# Substitutions in a minibinder against a Desulfovibrio NlpC/P60 family protein

The target, an NlpC/P60 family protein from Desulfovibrio: MMDLDQYVGLPWKLGGRDSRGLDCFGLVRLVLAEQAGILLPDWLDDPDALARSVSDRCRAFERHRPDMDFFLPVPPFRQQVLDIAAFFRGGVMWHMGILVEYPDIILHIEDTTGSQRESLSRRPDLRAQLGGFYRARCR

The starting binder: MSREEELEEVLDLLLSIATQFFNWVRIHGIDYFTADDIEFVAELFEEYYEKGKKLIEGEEERKILEEFYRYMMRKFREFSERIEERERR

The two are predicted to dock like this:
Amino acid sequence: MMDLDQYVGLPWKLGGRDSRGLDCFGLVRLVLAEQAGILLPDWLDDPDALARSVSDRCRAFERHRPDMDFFLPVPPFRQQVLDIAAFFRGGVMWHMGILVEYPDIILHIEDTTGSQRESLSRRPDLRAQLGGFYRARCR
Amino acid sequence: MSREEELEEVLDLLLSIATQFFNWVRIHGIDYFTADDIEFVAELFEEYYEKGKKLIEGEEERKILEEFYRYMMRKFREFSERIEERERR
Repeated sequence: MMDLDQYVGLPWKLGGRDSRGLDCFGLVRLVLAEQAGILLPDWLDDPDALARSVSDRCRAFERHRPDMDFFLPVPPFRQQVLDIAAFFRGGVMWHMGILVEYPDIILHIEDTTGSQRESLSRRPDLRAQLGGFYRARCR
Repeated sequence: MSREEELEEVLDLLLSIATQFFNWVRIHGIDYFTADDIEFVAELFEEYYEKGKKLIEGEEERKILEEFYRYMMRKFREFSERIEERERR
């Protein structure tokens, strides 16, 4: 059984990839590795992955999406637990989280609050920017 | 849950469906949609519209919801038709 509550309350850290500090991608990567055995690259050698802008950090994810087996777009409202929620501004991904309860409760991390569960229907700022969900696959 | 809380939840979900659908189309186009995907979203939207219609007590608010429903169903049909044309290729 997946234990997703263990990921609540973790601290934010730019470029963080373990439970002592995570950014938005780091949290998604950690959860997928531990709960589904899906190993995403950490991309710490990509200059955009360590940029101060969240959008630039998510650009590493977007740069590789068309060429990777890892991420398939999920049609609206066919998302399932462990699908990746992606948030966009001006056509650029700036934030992400992971679905923990259908249809719209995600686990995500922000620099001001650390990681938490949130309902997107009660976060209209995030809901307005949700581009959809993506399913990671084990290779 | 009170009627008002239930109505807010239903309206938030209708907005979420609409927002997610249009954002998806804007970002991905129709390349990853099938006609079944549109039908699924349309049926889900209609289900929650009917629930919201039963919970709304104001006539003007019900009229606004109905106008939103008609608009969204027209859009789902338009995109479904575009996908069906693509699939005939």

Every structure and binding effect here is predicted by computer, not measured.

## Leu15Glu, Thr19Arg, Gln20Ile and Phe40Val

Is this mutant's predicted binding tighter, looser or the same? Much looser, with no reliable bound pose. In the starting binder's first helix, Leu15 grazes target Arg127, Thr19 rests on Ala128, and Gln20 lies against Phe77 and Leu130. Phe40, in the second helix, covers target Phe77 and Arg78. No single substitution can be blamed, and the starting design remains the current lead.

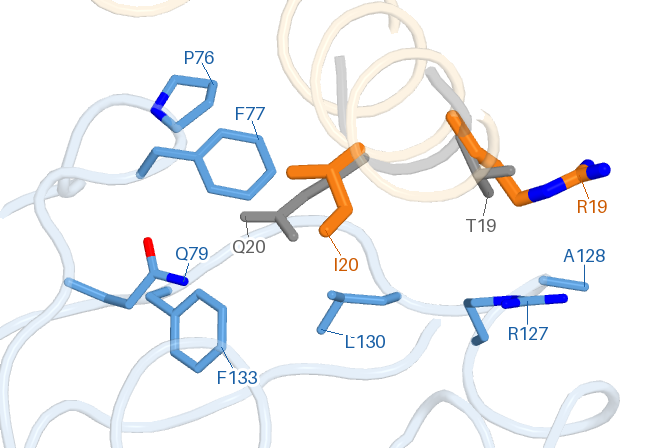
Gln20Ile and Thr19Arg near target Phe77, Arg127, Ala128 and Leu130, with old side chains gray, new ones orange and target residues blue. In every panel, a dashed line is a polar contact in that particular model; the text counts only contacts that most of the models share.

## Ile17Arg

Does Ile17Arg bring a predicted gain, a loss or no change? A large loss. Ile17, in the first helix, sits against Phe77 in a target loop, whereas the mutant finds no convincing placement. A long, charged side chain probably suits this nonpolar contact poorly.

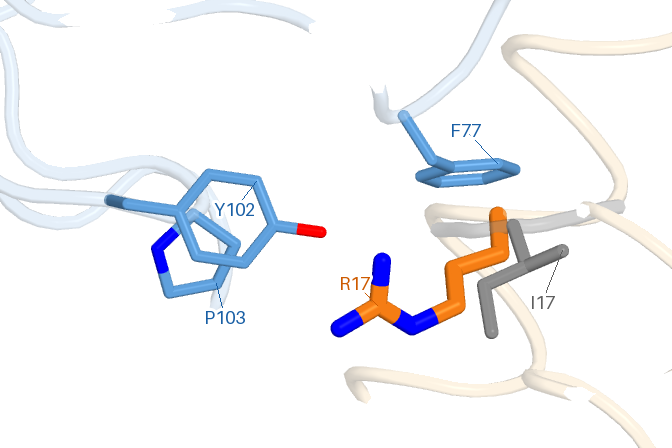
Ile17Arg beside target Phe77, Tyr102 and Pro103.

## Gln20Glu

Does Gln20Glu make the modelled binder stickier? No, less sticky, and its position becomes uncertain. Glutamate has nearly the shape of glutamine, so the likely cost is shedding water from a charged group beside target Phe77 and Leu130.

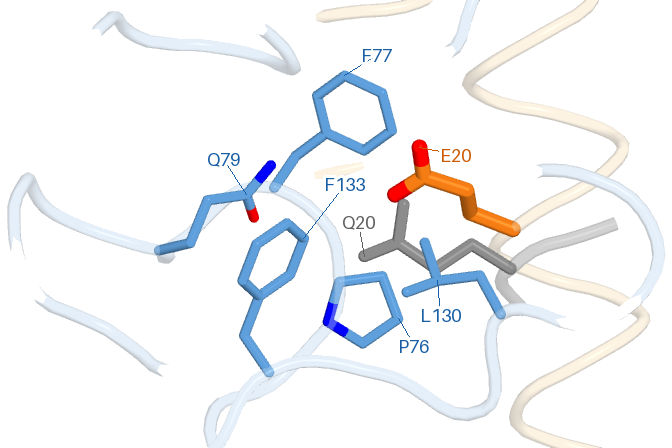
Gln20Glu among target Pro76, Phe77, Leu130 and Phe133.

## Phe40Asp

Is binding expected to be better after Phe40Asp? No, it is worse, and no dependable pose emerges. Aspartate could in principle pair with target Arg78, but it probably cannot replace the broad ring that lies over both that residue and Phe77.

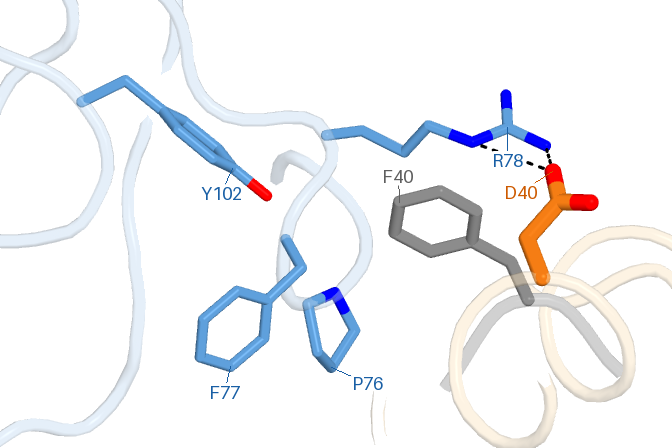
Phe40Asp next to target Phe77 and Arg78.

## Leu15Ala, Ile17Phe, Gln20Asp and Asn23Arg

Briefly, what do these first-helix substitutions do to predicted binding? They impair it. The binder shifts, and Ala15 makes no lasting contact. Phe17 reaches target Pro103 as well as Phe77, while Asp20 trades Leu130 for a salt bridge with Arg127. Asn23 hydrogen-bonds to the target backbone at Ala128 and Leu130; Arg23 bonds to the backbone of Arg127 instead, bringing like charges together. That repulsion may contribute, as may binder Trp24 slipping off target Pro73 and Val74.

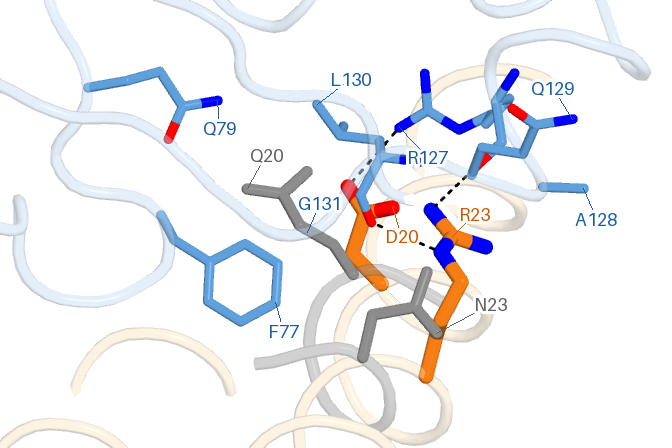
Asn23Arg and Gln20Asp near target Phe77, Arg127, Ala128 and Leu130.

## Trp24Asn

What is the computed verdict on Trp24Asn: tighter, looser or the same? Looser. Trp24, in the first helix, spreads across the target loop from Pro73 to Pro76, and the mutant has no clear bound pose. Small, polar asparagine presumably covers too little of this nonpolar surface.

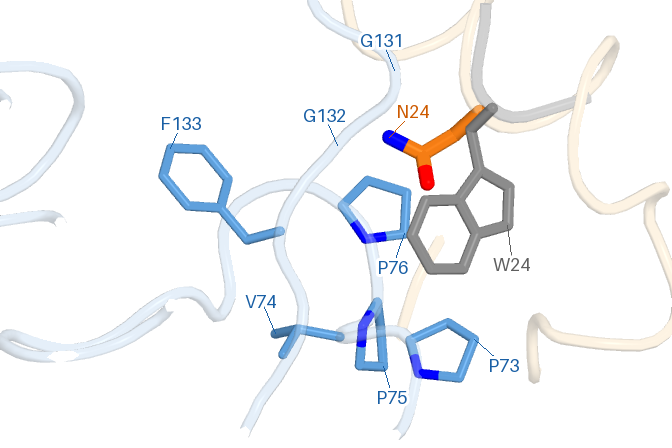
Trp24Asn beside target Pro73, Val74, Pro75 and Pro76.

## Asp12Gln, Leu15Arg, Asp36Trp and Leu44Trp

Gain, loss or no change in predicted binding? A heavy loss, leaving no trustworthy complex. In the current lead, Asp12 forms a salt bridge with target Arg127, which Leu15 brushes. In the second helix, Asp36 just reaches target Arg78 and Leu44 leans on Phe77. Added positive charge or crowding by tryptophan could be responsible, but the effects cannot be separated.

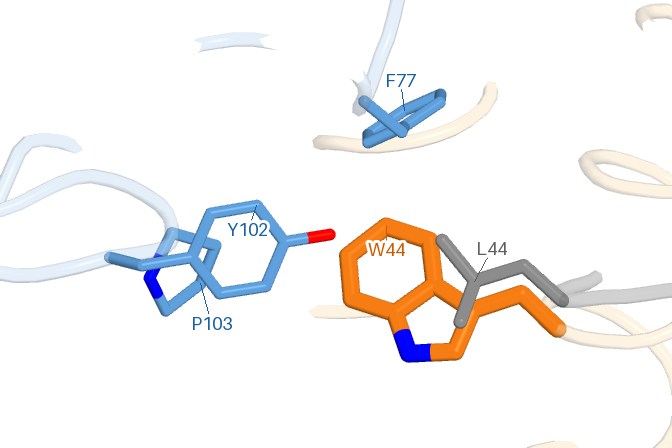
Leu44Trp near target Phe77, Tyr102 and Pro103.

## Asp12Asn

Is the binder predicted to be stickier with Asp12Asn? Yes, stickier, and this mutant becomes the current lead. The first-helix residue gives up its salt bridge and backbone hydrogen bond with target Arg127 and settles against Ser121. Binder Thr19 now meets Arg127, and Gln20 reaches Phe133. The contacts do not fully explain the gain, though a neutral amide may let the helix seat more comfortably.

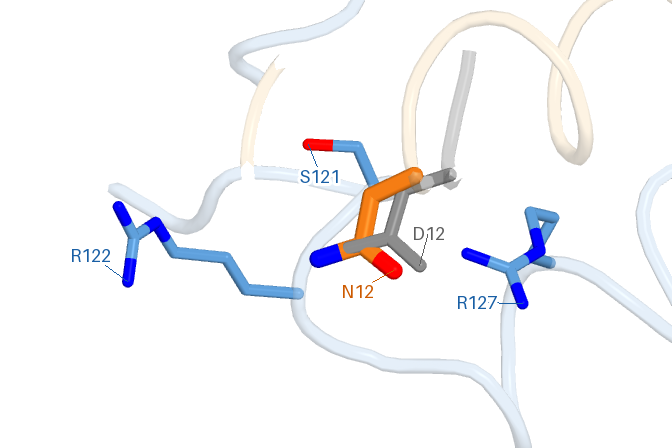
Asp12Asn with target Ser121, Arg122 and Arg127.

## Trp24His

Is modelled binding better after Trp24His, or not? It is worse. Of the target stretch from Pro73 to Pro76 that tryptophan covers, histidine keeps only Pro76. In this background, the smaller ring seems to surrender useful packing.

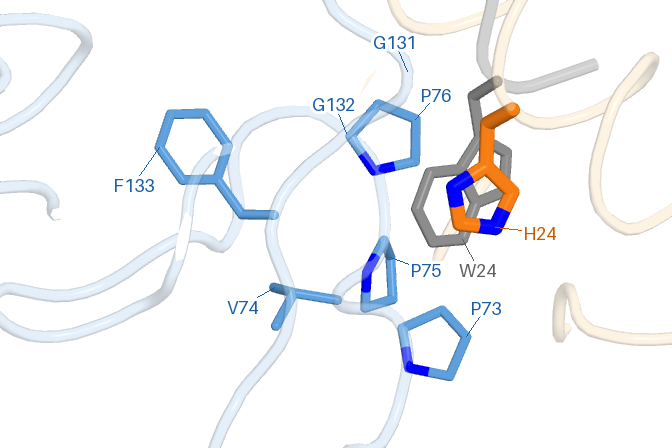
Trp24His along the target loop from Pro73 to Pro76.

## Glu9Asp

In short, how does Glu9Asp affect predicted binding? It has essentially no effect, and Glu9 stays. Either acid, early in the first helix, forms a salt bridge with target Arg122, so length appears to matter little. Elsewhere, binder Asp36 gains a backbone hydrogen bond with target Arg78 and Gln20 loses Pro76.

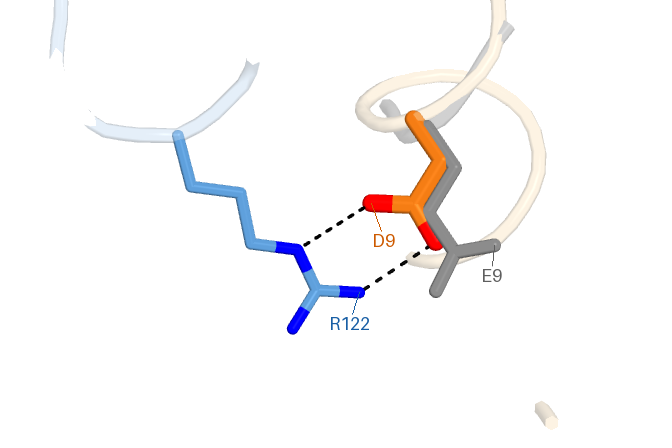
Glu9Asp opposite target Arg122.

## Leu15Phe and Phe40Ala

Tighter, looser or the same in the prediction? Far looser, with no credible pose. Leu15 only skims target Arg127, whereas Phe40 packs against Phe77 and Arg78. Removing that ring is the likelier cause, given Phe40Asp, but Leu15Phe is not tested alone.

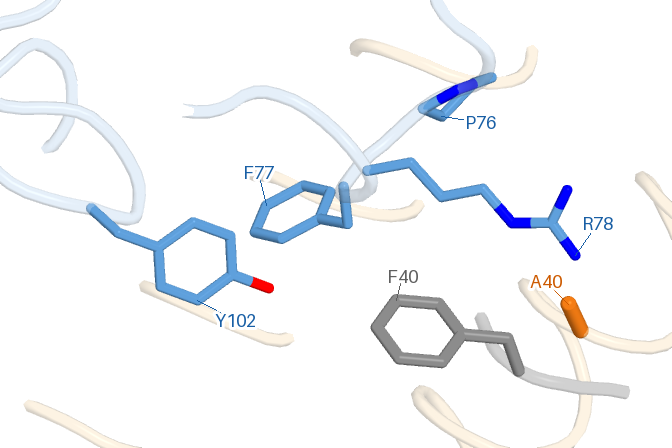
Phe40Ala beside target Phe77 and Arg78.

## Ser16Tyr

Is Ser16Tyr a computed gain, a loss or neither? A gain, and it joins Asn12 in the current lead. From the first helix, serine scarcely reaches target Phe77, Asp104, Ser121 and Arg127. Tyrosine presses against all of them, adds Pro103 and Leu120, and hydrogen-bonds to the Pro103 backbone. It appears to fill a vacant hollow, with a ring for the walls and a hydroxyl for the polar backbone.

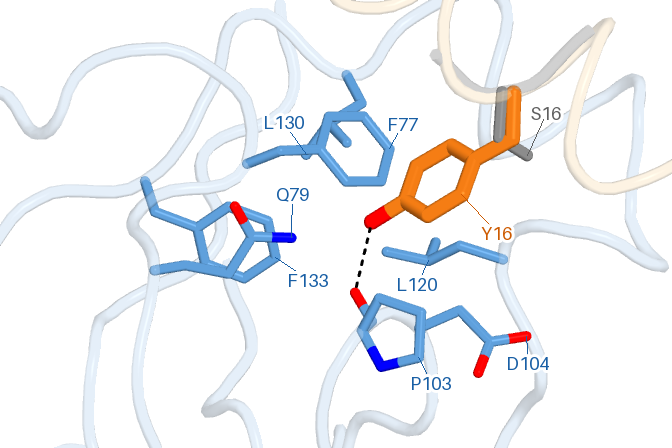
Ser16Tyr among target Phe77, Pro103, Asp104 and Leu120.

## Ile17His and Thr19Tyr

Does this pair make the binder stickier in the model? No, less sticky. His17 touches target Phe77 as isoleucine does, and Tyr19 adds Ala128 to threonine's contact with Arg127. These contacts do not account for the decline, although histidine may be too polar a partner here.

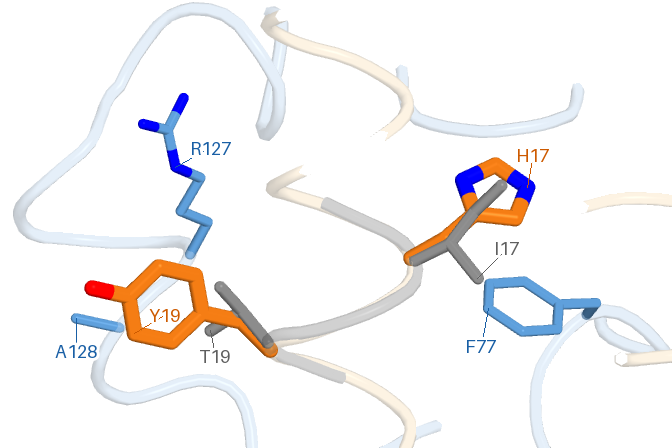
Thr19Tyr and Ile17His with target Phe77, Arg127 and Ala128.

## Glu9Asp alongside Tyr16

Is predicted binding better after Glu9Asp in this background? No, it is about unchanged, so Glu9 is kept. Glu9 now hardly touches target Arg122, while Asp9 forms a salt bridge with it, as does binder Glu8. Meanwhile, Tyr16 loses target Phe77 and its hydrogen bond to Pro103, so gains and losses may cancel.

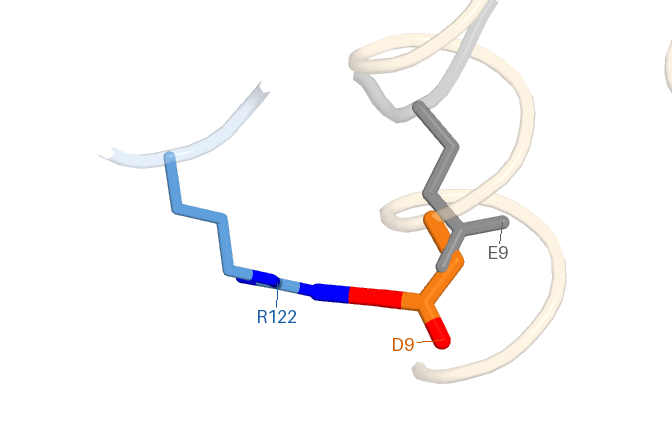
Glu9Asp facing target Arg122.

## Trp24Leu, Ile27Leu, Asp37Ile and Phe40Arg

Briefly, what happens to expected binding? It is badly impaired, and the binder has no settled position. The current lead sets Trp24 on the target's proline-rich loop, Ile27 on strand residues Phe88 and Gly131, and Phe40 on Phe77 and Arg78. The mutant also removes Asp37's salt bridge with Arg78 and introduces a positive charge nearby. Any of these changes could contribute.

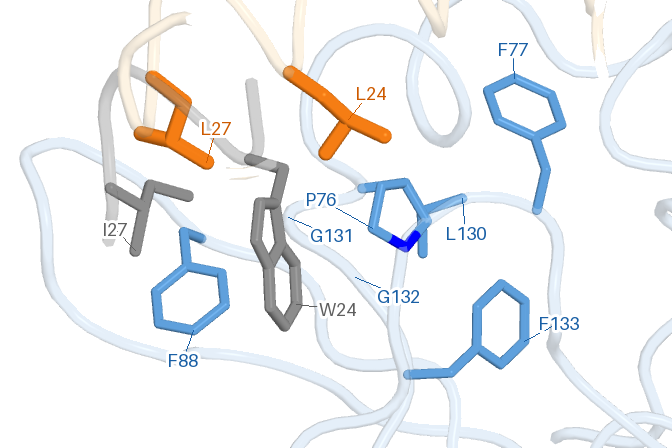
Trp24Leu and Ile27Leu near target Pro76, Phe88, Gly131 and Gly132.

## Leu13Met and Gln20Phe

What is the predicted verdict: tighter, looser or the same? Tighter, and both substitutions enter the current lead. In the first helix, Met13 keeps leucine's contact with target Ser121 and adds Pro103. Phe20 retains Pro76, Phe77 and Leu130 and extends to Gly132 and Phe133. A ring plausibly suits this nonpolar pocket better than an amide or an acid, though the credit cannot be divided between the substitutions.

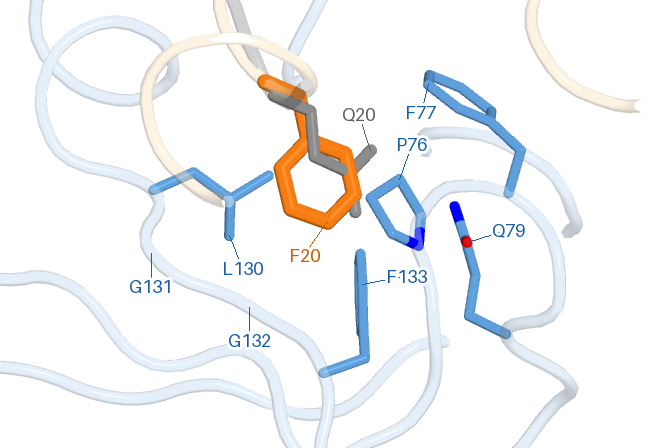
Gln20Phe among target Pro76, Phe77, Leu130, Gly132 and Phe133.

## Tyr16Trp

Gain, loss or no change in the model from Tyr16Trp? A large loss. Tryptophan touches the same target residues but lacks the hydrogen bond to the Pro103 backbone, and binder Leu15 leaves Arg127. That bond also disappears with Glu9Asp at no evident net cost, so the bulkier ring may fit poorly as well.

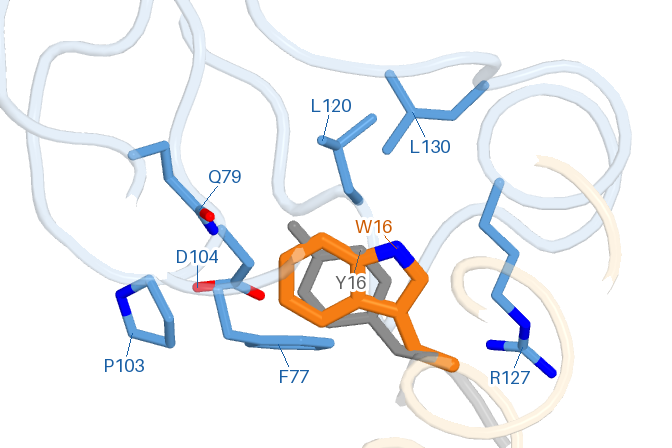
Tyr16Trp among target Phe77, Pro103, Asp104, Leu120 and Arg127.

## Trp24His, His28Asn, Phe33Leu and Phe40His

Is this mutant computed to be stickier? Yes, and all these substitutions are kept. Asn28, in the first helix, preserves the hydrogen bond to the backbone of target Gly131 and also bonds to and packs against Tyr134. His40 still covers Phe77 and Arg78 while adding a hydrogen bond to the Phe77 backbone. On the target's proline-rich loop, His24 retains only Pro76, and Leu33, between the binder's helices, only Pro75. Since Trp24His alone is unfavorable in an earlier background, the new hydrogen bonds may offset lost packing, but no substitution is isolated here.

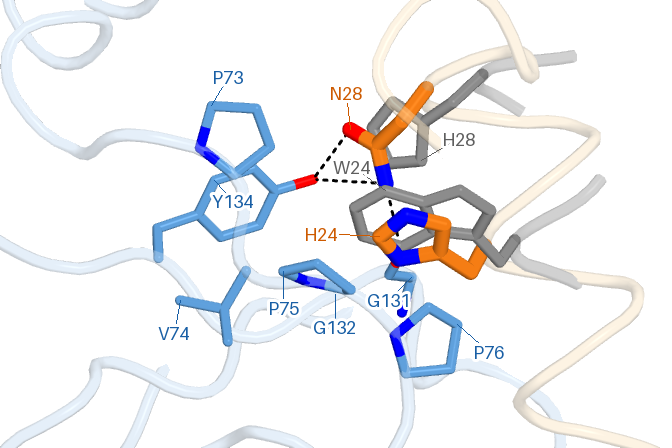
Trp24His and His28Asn near target Pro76, Gly131 and Tyr134.

## What the predictions favor

The best design is this last mutant, with a confidently modelled interface and predicted binding far better than the start. It carries Asp12Asn, Leu13Met, Ser16Tyr, Gln20Phe, Trp24His, His28Asn, Phe33Leu and Phe40His.

Its sequence: MSREEELEEVLNMLLYIATFFFNHVRINGIDYLTADDIEHVAELFEEYYEKGKKLIEGEEERKILEEFYRYMMRKFREFSERIEERERR

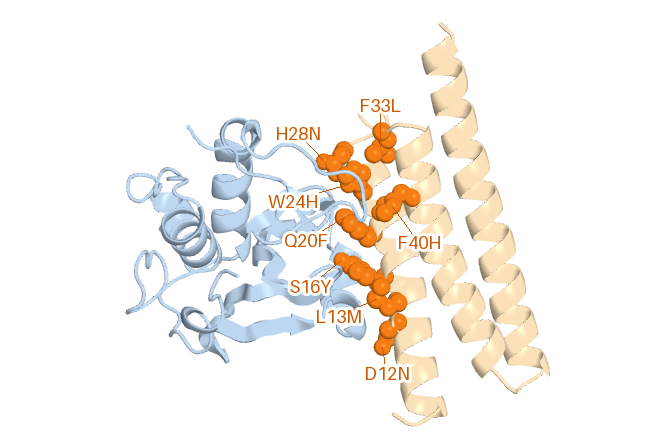
The final complex, with the target pale blue, the binder pale orange and side chains that differ from the start as orange spheres.

The predictions favor surrounding target Phe77 with rings and nonpolar side chains: binder Tyr16, Ile17, Phe20, His40, Val41 and Leu44. Position 16 does best with tyrosine, which both packs and hydrogen-bonds. Position 20 appears to suit phenylalanine, and position 40 a ring, either phenylalanine or histidine. At position 24, tryptophan is preferred in single substitutions, and histidine succeeds only with accompanying changes.

Around this core, the models favor neutral asparagine over aspartate at position 12, with Asn23 and Asn28 bonding to the target backbone and Ile27 resting on Phe88. Acids at 36 and 37 pair with target Arg78, while either acid serves at position 9.

The predictions argue against arginine at 17, an acid at 20, tryptophan at 16, and small or charged residues at 40. More contacts or an extra salt bridge do not by themselves ensure better predicted binding.